Side-chain swaps in a minibinder against a GxxExxY protein

Target, GxxExxY protein: MAEATLKRRDLIYPELSYKIVGILYETFNSLGYGYKETYYQRAIAANLKSNKLFFKEQVLAMVKFKGNVIGKFYLDFLIKDKIILEIKKIDRFSKQEINQVSGYLKATGLKLGILAHFTRDGIKFKRVLNDDSYIRKN

Starting binder: KKPIAEMTDADKVASARETAEQVERDLAAGNFDDDTDQGIFYVAYLAHKLPKSSPSRAELLASLRRLLERNGLNTEGLFSAD

In silico complex, binder last:
Amino acid sequence: MAEATLKRRDLIYPELSYKIVGILYETFNSLGYGYKETYYQRAIAANLKSNKLFFKEQVLAMVKFKGNVIGKFYLDFLIKDKIILEIKKIDRFSKQEINQVSGYLKATGLKLGILAHFTRDGIKFKRVLNDDSYIRKN
Amino acid sequence: KKPIAEMTDADKVASARETAEQVERDLAAGNFDDDTDQGIFYVAYLAHKLPKSSPSRAELLASLRRLLERNGLNTEGLFSAD
């Protein structure tokens, strides 16, 4: 097995990611900028349903340490039990938001989260990976 | 910067080509970061919004597939548009 020289990340779940990103683009194209974050979440839910993608909303995930719950999160979306989708209405990504999605992945054991920002210029997103497989080391 | 909803087919082609060239430069430099990732899905999305008969659609999708495959990236489902 050859190790590729490009090792930052892989296209994990490329088909499902493409469908989700398409829904993000279609949602913003229909609504434009200016609505509350929850309005975009509701529109995304409607578009997921119309595209027949199984999803759950506001999913409780717990952080456990030695059998004790030490924290909990509510995921905006869990899509096909594979991809976490988090929606933010701000103009730029922050380290805190990326770290939040990383924490969600660690707590849930899932491989991929999509952090999506609805900005005045359009949709911006980051695919956040749980493990180091997206960075194929030397 | 023009919203996608306001883009003509020519606008989509120009934007997708520019982005694909940036993705190619990023991958050649050994970078696969958030902008590269976003660029890949953006190009695929815009190309699929072009008419199925469009030579530019076919060129964009074929070029993107070759670029991703040359770099060992999983392309499953990105090019099977209806």

All structures and binding effects described here are computed estimates, and confirming them would take experiments.

Trial 1. When introduced into the starting binder, L27V has no appreciable effect on predicted binding. Position 27 lies in the binder's first helix, where neither leucine nor the smaller valine makes lasting contact with the target. Elsewhere, binder Asp35 gains a salt bridge to target Lys126, while binder Phe32 and Tyr45 lose some packing. The starting design remains the baseline.

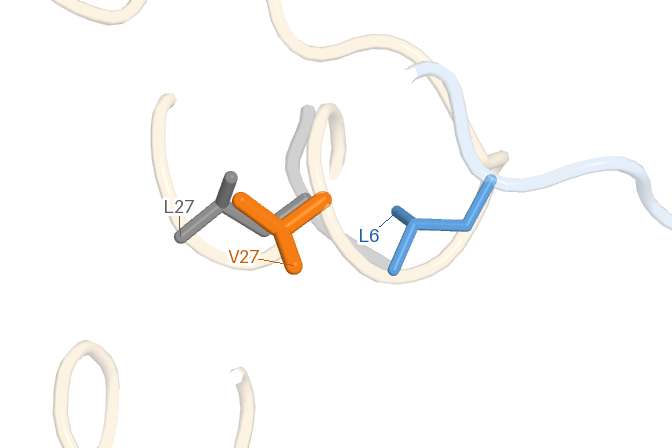
The L27V swap near target Leu6, with the old side chain in gray, the new one in orange and target residues in blue. In every panel, a dashed line is a polar contact in that particular model; only those that persist from model to model count as bonds in the text.

Trial 2. The binder is changed by D34E and L68V, and predicted binding is impaired. In the binder's second helix, Asp34 forms salt bridges with target Arg9 and Lys126, but the longer glutamate keeps only the Lys126 pairing. In its third helix, Leu68 grazes target Leu11, which valine no longer reaches. Binder Tyr45 also loses its hydrogen bond to target Glu26. Either swap could be responsible, and neither is kept.

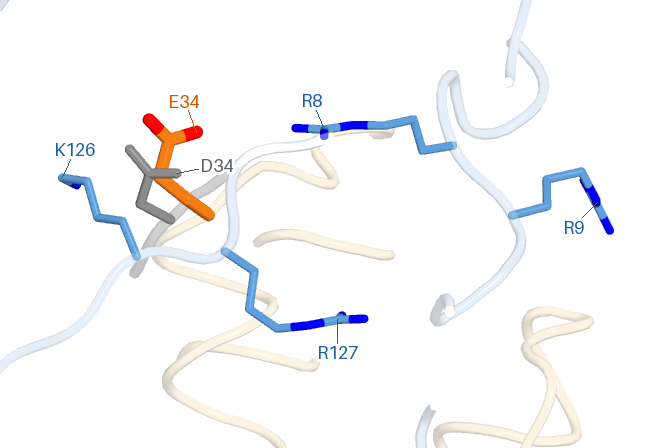
The D34E swap with target Arg8, Arg9, Lys126 and Arg127.

Trial 3. With N71Y, the binder's modelled hold on the target is neither tighter nor looser. Asn71, in the binder's third helix, has no persistent partner on the target, and tyrosine finds none either. An aromatic ring presumably adds little without a surface to rest against. The baseline is unchanged.

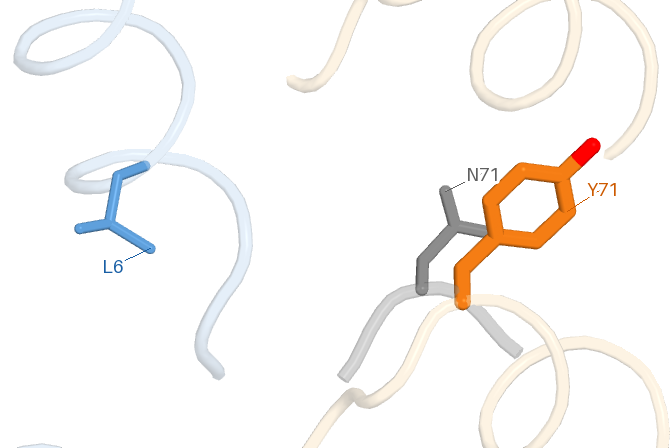
The N71Y swap near target Leu6.

Trial 4. The paired swaps F32L and D34P are about neutral for predicted affinity. Binder Phe32, in the loop before the second helix, lies along the target stretch from Arg8 to Leu11. Leucine gives up that contact, proline at 34 forfeits the salt bridges to target Arg9 and Lys126, and binder Asp37 disengages from target Arg127. The contacts do not explain why these losses cost so little. The pair is not adopted.

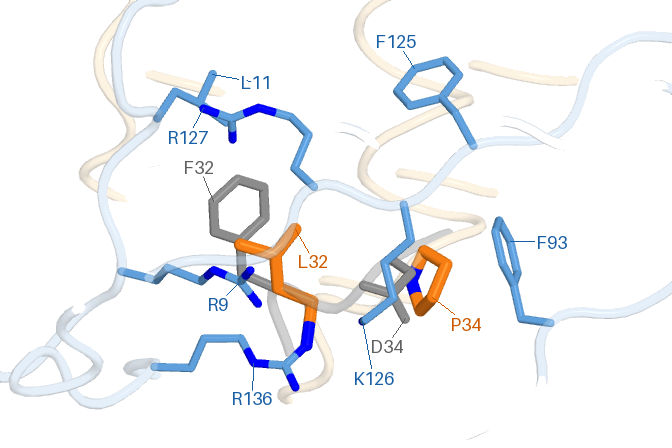
The F32L and D34P swaps with target residues including Arg9, Leu11, Lys126 and Arg127.

Trial 5. Once the binder carries F32I and D34S, it is predicted to bind the target more tightly. Ile32 covers less of the target loop than phenylalanine does, but it rests against target Arg9 and hydrogen-bonds to it through the binder's backbone. Ser34 stays against target Lys126 without the charge pairing of aspartate. The backbone bond may help anchor the loop, although neither swap can be credited alone. Both enter the baseline.

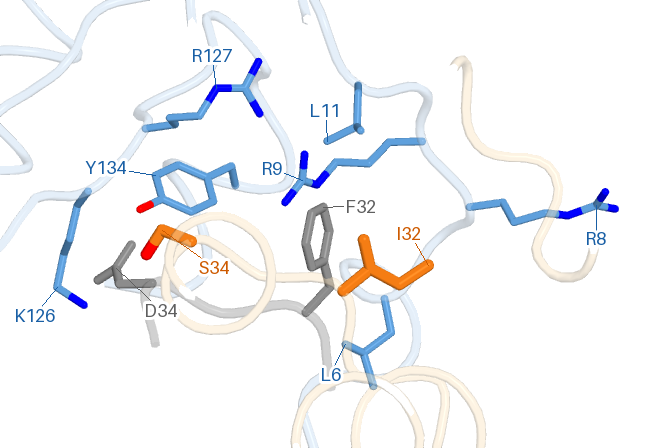
The F32I and D34S swaps with target residues including Arg8, Arg9, Leu11 and Lys126.

Trial 6. Introducing Y45K severely impairs predicted binding. Tyr45, in the binder's second helix, lies over target Gly22, Tyr25 and Glu26 and hydrogen-bonds to Glu26 and Asn29. Glycine leaves room on a helix surface that a flat ring can fill while its hydroxyl reaches polar neighbours, and flexible lysine is probably a poor substitute. The variant cannot be placed reliably on the target, so its contacts are unknown. Tyr45 stays.

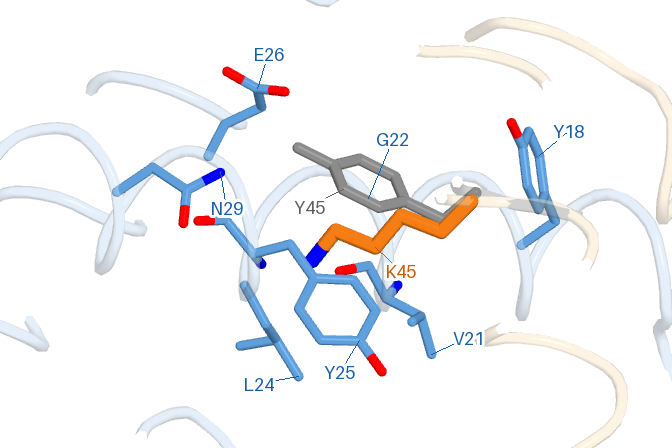
The Y45K variant laid onto the baseline pose, with target residues including Gly22, Tyr25, Glu26 and Asn29.

Trial 7. The binder is changed by I4V, and a large loss of predicted binding follows. Ile4, in the binder's N-terminal loop, sits against target Tyr25 and Asn29. Valine, one carbon smaller, leaves Tyr25 and only brushes Asn29, suggesting that this position needs enough reach to meet the target helix. Binder Gln38 also loses its hydrogen bond to the backbone of target Phe125. The swap is discarded.

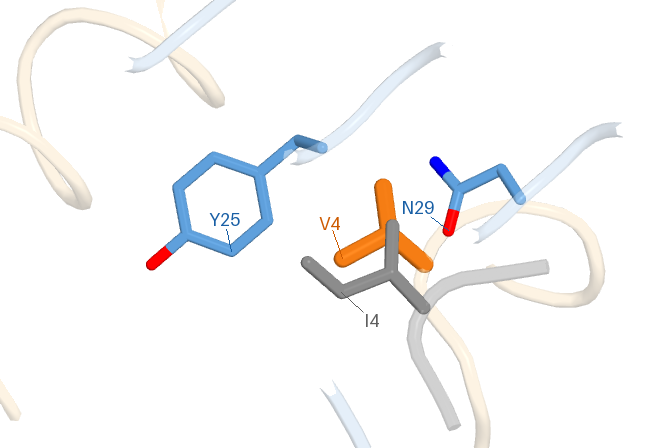
The I4V swap with target Tyr25 and Asn29.

Trial 8. With Y42W and L73F together, the modelled hold on the target is much looser. Tryptophan in the binder's second helix meets target Tyr25 as Tyr42 does, and phenylalanine at loop position 73 keeps the leucine's contact with target Leu11 while adding Arg9. Meanwhile, binder Ala5 leaves target Asn29, and binder Tyr45 loses packing against target Glu26. The larger rings may disturb the fit, but their effects cannot be separated. Neither is retained.

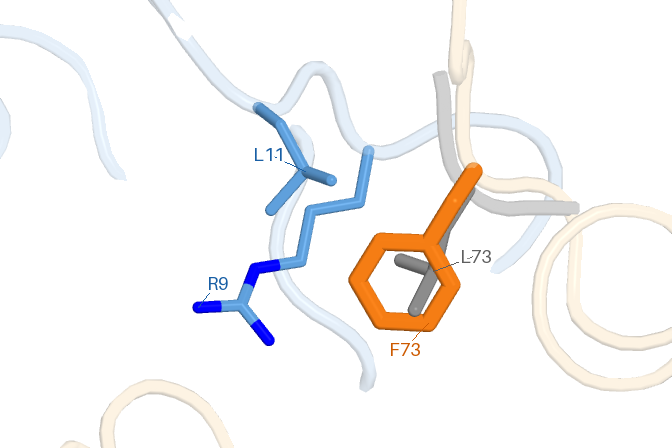
The L73F swap with target Arg9 and Leu11, the previous binder being laid onto the new pose.

Trial 9. The H48I swap sharply reduces predicted affinity. His48, in the binder's second helix, both touches target Tyr18 and hydrogen-bonds to it. Isoleucine preserves the touch but has no polar side-chain atom for the bond. Binder Tyr45, a turn away, also loses its packing and hydrogen bond with target Glu26, so the penalty may reflect a wider shift along the helix. His48 is kept.

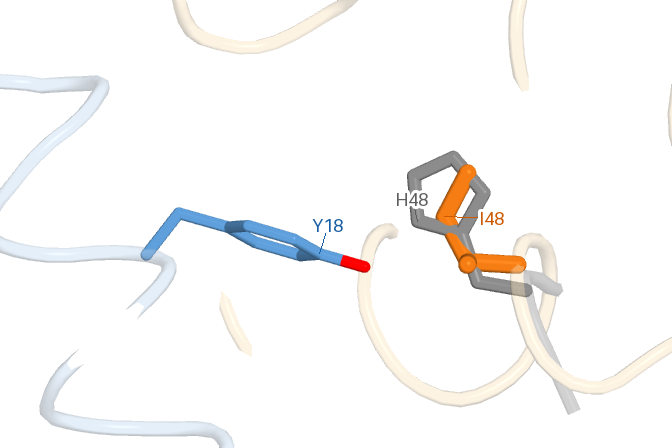
The H48I swap with target Tyr18.

Trial 10. With Q38E in place, the binder is expected to bind more tightly. Gln38, in the binder's second helix, lies against target Phe125 and hydrogen-bonds to its backbone on a strand. Glutamate has nearly the same shape, preserves both interactions and adds a salt bridge to target Lys124, a plausible source of the gain. Binder Glu76 regains a backbone hydrogen bond with target Glu15, though this brings like charges close. Q38E joins the baseline.

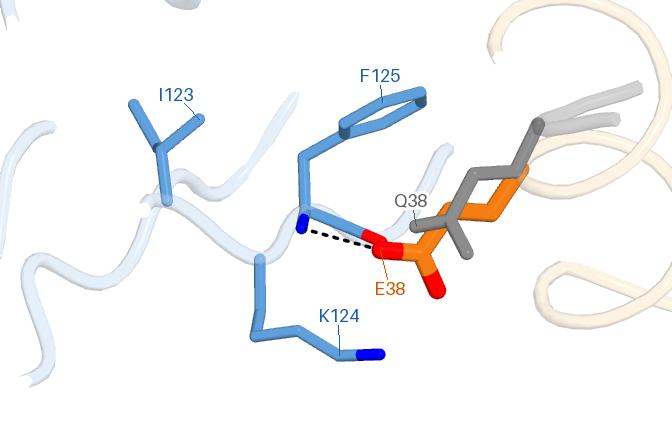
The Q38E swap with target Ile123, Lys124 and Phe125.

Trial 11. When introduced into this baseline, S34Y leaves predicted binding about the same. Binder Ser34 touches target Lys126 and Arg127, and tyrosine extends that footprint to Ile98 and Val128. However, binder Ile32 loses its packing and backbone bond with target Arg9, and binder Asn71 loses a hydrogen bond to target Arg8. The gains and losses may cancel. Ser34 remains.

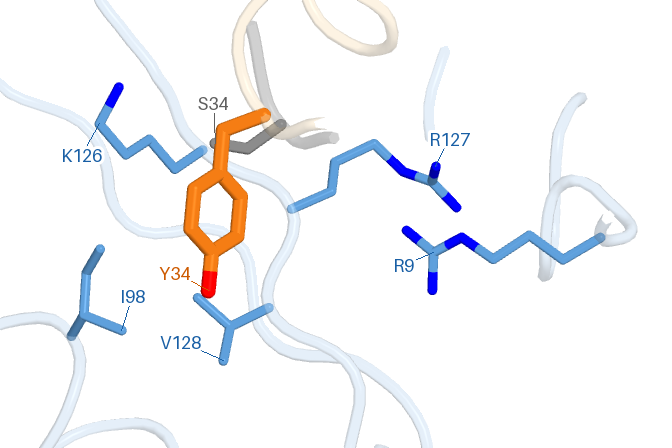
The S34Y swap with target Arg9, Ile98, Lys126, Arg127 and Val128.

Trial 12. The binder is changed by Y45D and G77K, and predicted binding is heavily impaired, with no dependable model of the complex. Aspartate removes the ring that covers target Gly22 and Tyr25 and would put a negative charge near target Glu26. Lysine replaces a binder loop glycine that only skims target Glu15. Trial 6 makes the loss of Tyr45 the likelier cause, though G77K may contribute. Both are dropped.

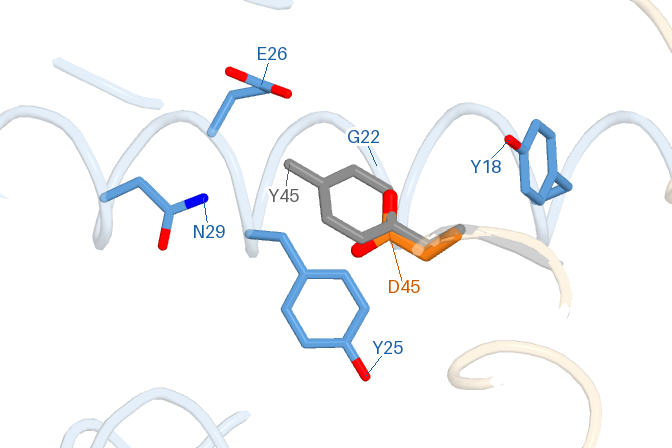
The Y45D swap, with the variant laid onto the baseline pose beside target Tyr18, Gly22, Tyr25, Glu26 and Asn29.

Trial 13. With S34M, the computed hold on the target is far looser. Methionine replaces the binder's small polar residue beside target Lys126 and Arg127, and the variant settles into no trustworthy binding position. Bulk alone is an unlikely reason, since tyrosine is tolerated here, and the available contacts leave the result unexplained. The baseline keeps serine.

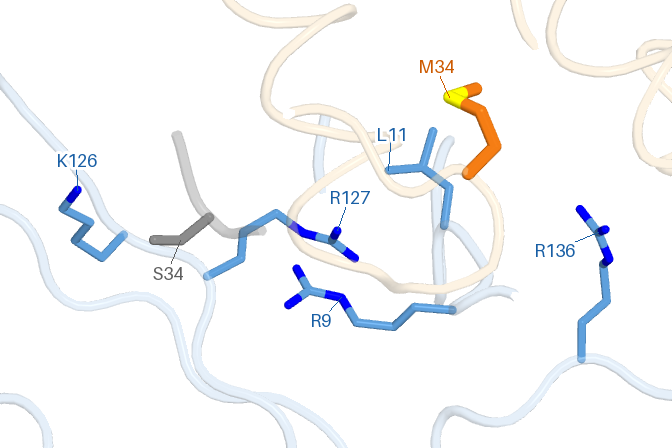
The S34M variant laid onto the baseline pose, with target residues including Arg9, Lys126 and Arg127.

Trial 14. Together, I4L and E38A greatly reduce predicted affinity. Binder Leu4 keeps the contact with target Tyr25 but loses Asn29. Binder Ala38 still touches target Phe125, yet can neither hydrogen-bond to its backbone nor pair with target Lys124. Hydrogen bonds from binder Ile32, Tyr45 and Asn71 disappear as well. Both swaps remove interactions, so the penalty cannot be assigned to one, and neither is carried forward.

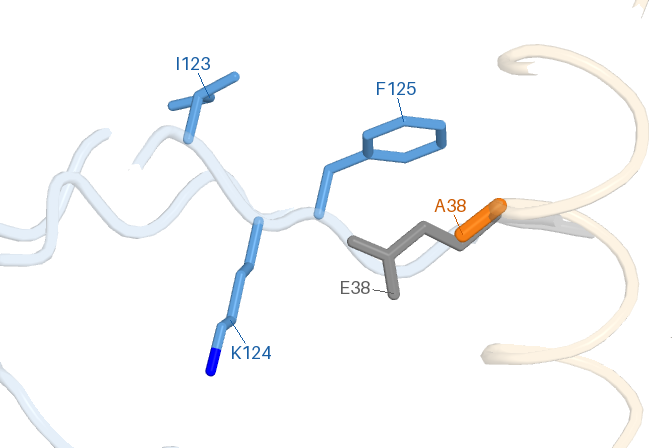
The E38A swap with target Ile123, Lys124 and Phe125.

Trial 15. The K49R variant is predicted to bind much as the baseline does. Lys49, in the binder's second helix, forms a salt bridge with target Glu26. Arginine has the same charge but makes no stable contact, suggesting that this bridge contributes little. Binder Tyr45 also loses its hydrogen bond to target Asn29 at no evident cost. Lys49 stays.

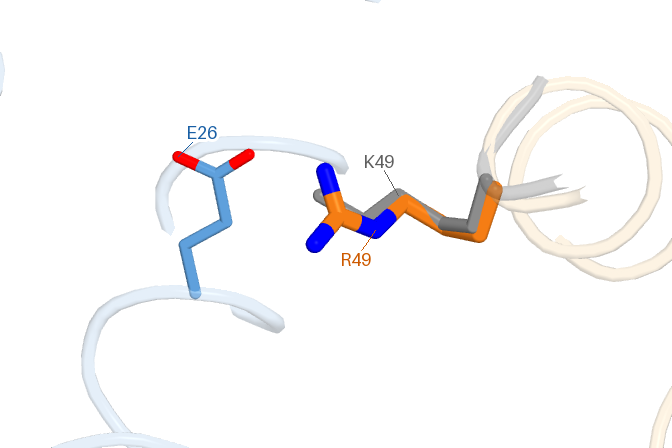
The K49R swap with target Glu26.

Trial 16. Introducing D37S strongly impairs predicted binding. Asp37, in the binder's second helix, forms salt bridges with target Arg9 and Arg127, linking a loop and a strand. Neutral serine makes only glancing contact with target Leu11 and Arg127, and hydrogen bonds from binder Ile32, Glu38 and Asn74 also lapse. The carboxylate probably helps position this basic region against the binder, although trial 4 tolerates loss of the Arg127 pairing in an earlier design. Asp37 is retained.

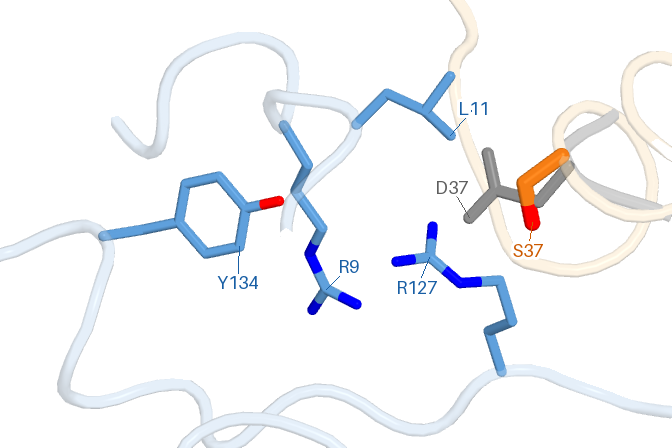
The D37S swap with target Arg9, Leu11, Arg127 and Tyr134.

Trial 17. The binder is changed by I4M, and predicted binding is enhanced. Like isoleucine, methionine lies against both target Tyr25 and Asn29. Its longer, unbranched chain may fit them more closely, consistent with the poor showing of valine, but no new contact accounts for the gain. The improvement comes despite the loss of hydrogen bonds from binder Tyr45 to target Asn29 and from binder Asn71 to target Arg8. Met4 enters the baseline.

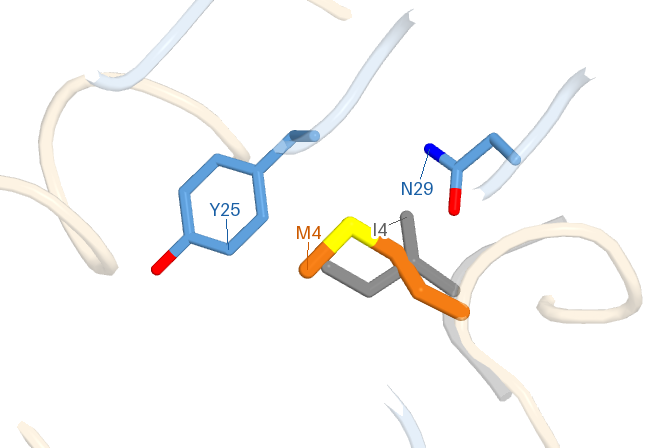
The I4M swap with target Tyr25 and Asn29.

Trial 18. With A44L, the modelled hold on the target is tighter. Ala44, in the binder's second helix, already touches target Tyr18. Leucine offers the ring more nonpolar surface, and the binder's backbone at this position now hydrogen-bonds to Tyr18. These changes appear to outweigh the loss of contact between binder Phe41 and target Leu11 and Pro14, and of the backbone bond between binder Glu76 and target Glu15. Leu44 is adopted.

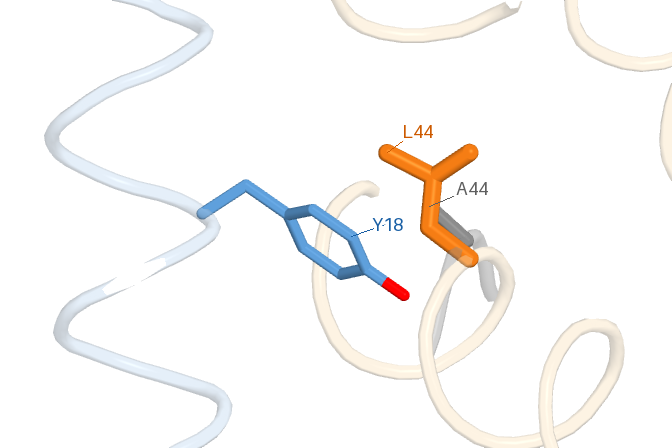
The A44L swap with target Tyr18.

Trial 19. The F41L swap markedly reduces predicted affinity. Phe41, in the binder's second helix, spans helical target residues Ser17, Tyr18 and Val21 and strand residues Phe125 and Arg127. Leucine keeps most of these contacts but loses Arg127, and hydrogen bonds from binder Glu38, Leu44 and Asn74 are also lost. The broad ring probably fills the space between helix and strand better, steadying its neighbours. Phe41 is kept.

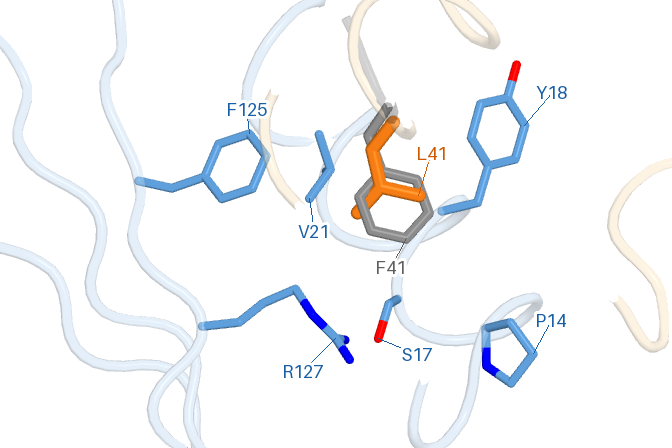
The F41L swap with target Pro14, Ser17, Tyr18, Val21, Phe125 and Arg127.

The best design is the baseline from trial 18, carrying I4M, F32I, D34S, Q38E and A44L. It is predicted to bind far better than the starting binder, and its interface is modelled with confidence.

Final binder: KKPMAEMTDADKVASARETAEQVERDLAAGNIDSDTDEGIFYVLYLAHKLPKSSPSRAELLASLRRLLERNGLNTEGLFSAD

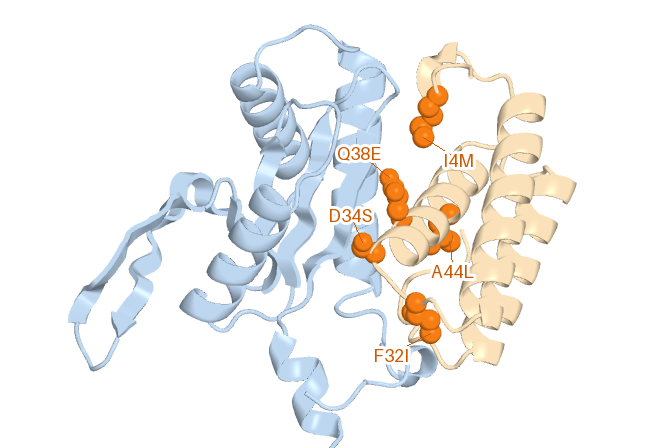
The final complex, with the target in pale blue, the binder in pale orange and side chains that differ from the start as orange spheres.

Against this target, the predictions favor an interface carried mainly by the binder's second helix. Its core calls for phenylalanine at 41 between the target's helix and strand, tyrosine at 45 over target Gly22, Tyr25 and Glu26, and leucine rather than alanine at 44 against target Tyr18. Histidine is preferred to isoleucine at 48, although it makes no steady contact in the final model.

Acidic side chains are favored at binder position 37, facing target Arg9 and Arg127, and at 38, bonding to the backbone of target Phe125. Every modelled complex that loses this backbone bond fares much worse, whereas the Glu38 salt bridge to target Lys124 does not persist in the final design. At the edges, the predictions favor methionine at binder position 4 against target Tyr25 and Asn29, and Ile32 together with Ser34 beside target Arg9 and Lys126.

The predictions argue against shortening binder residue 4, neutralizing Asp37, trading Phe41 for leucine, placing a charge at 45 or putting methionine at 34, and against enlarging 42 and 73 together. The swaps tried at 27, 49 and 71 make little difference, and a wider footprint alone does not ensure tighter predicted binding.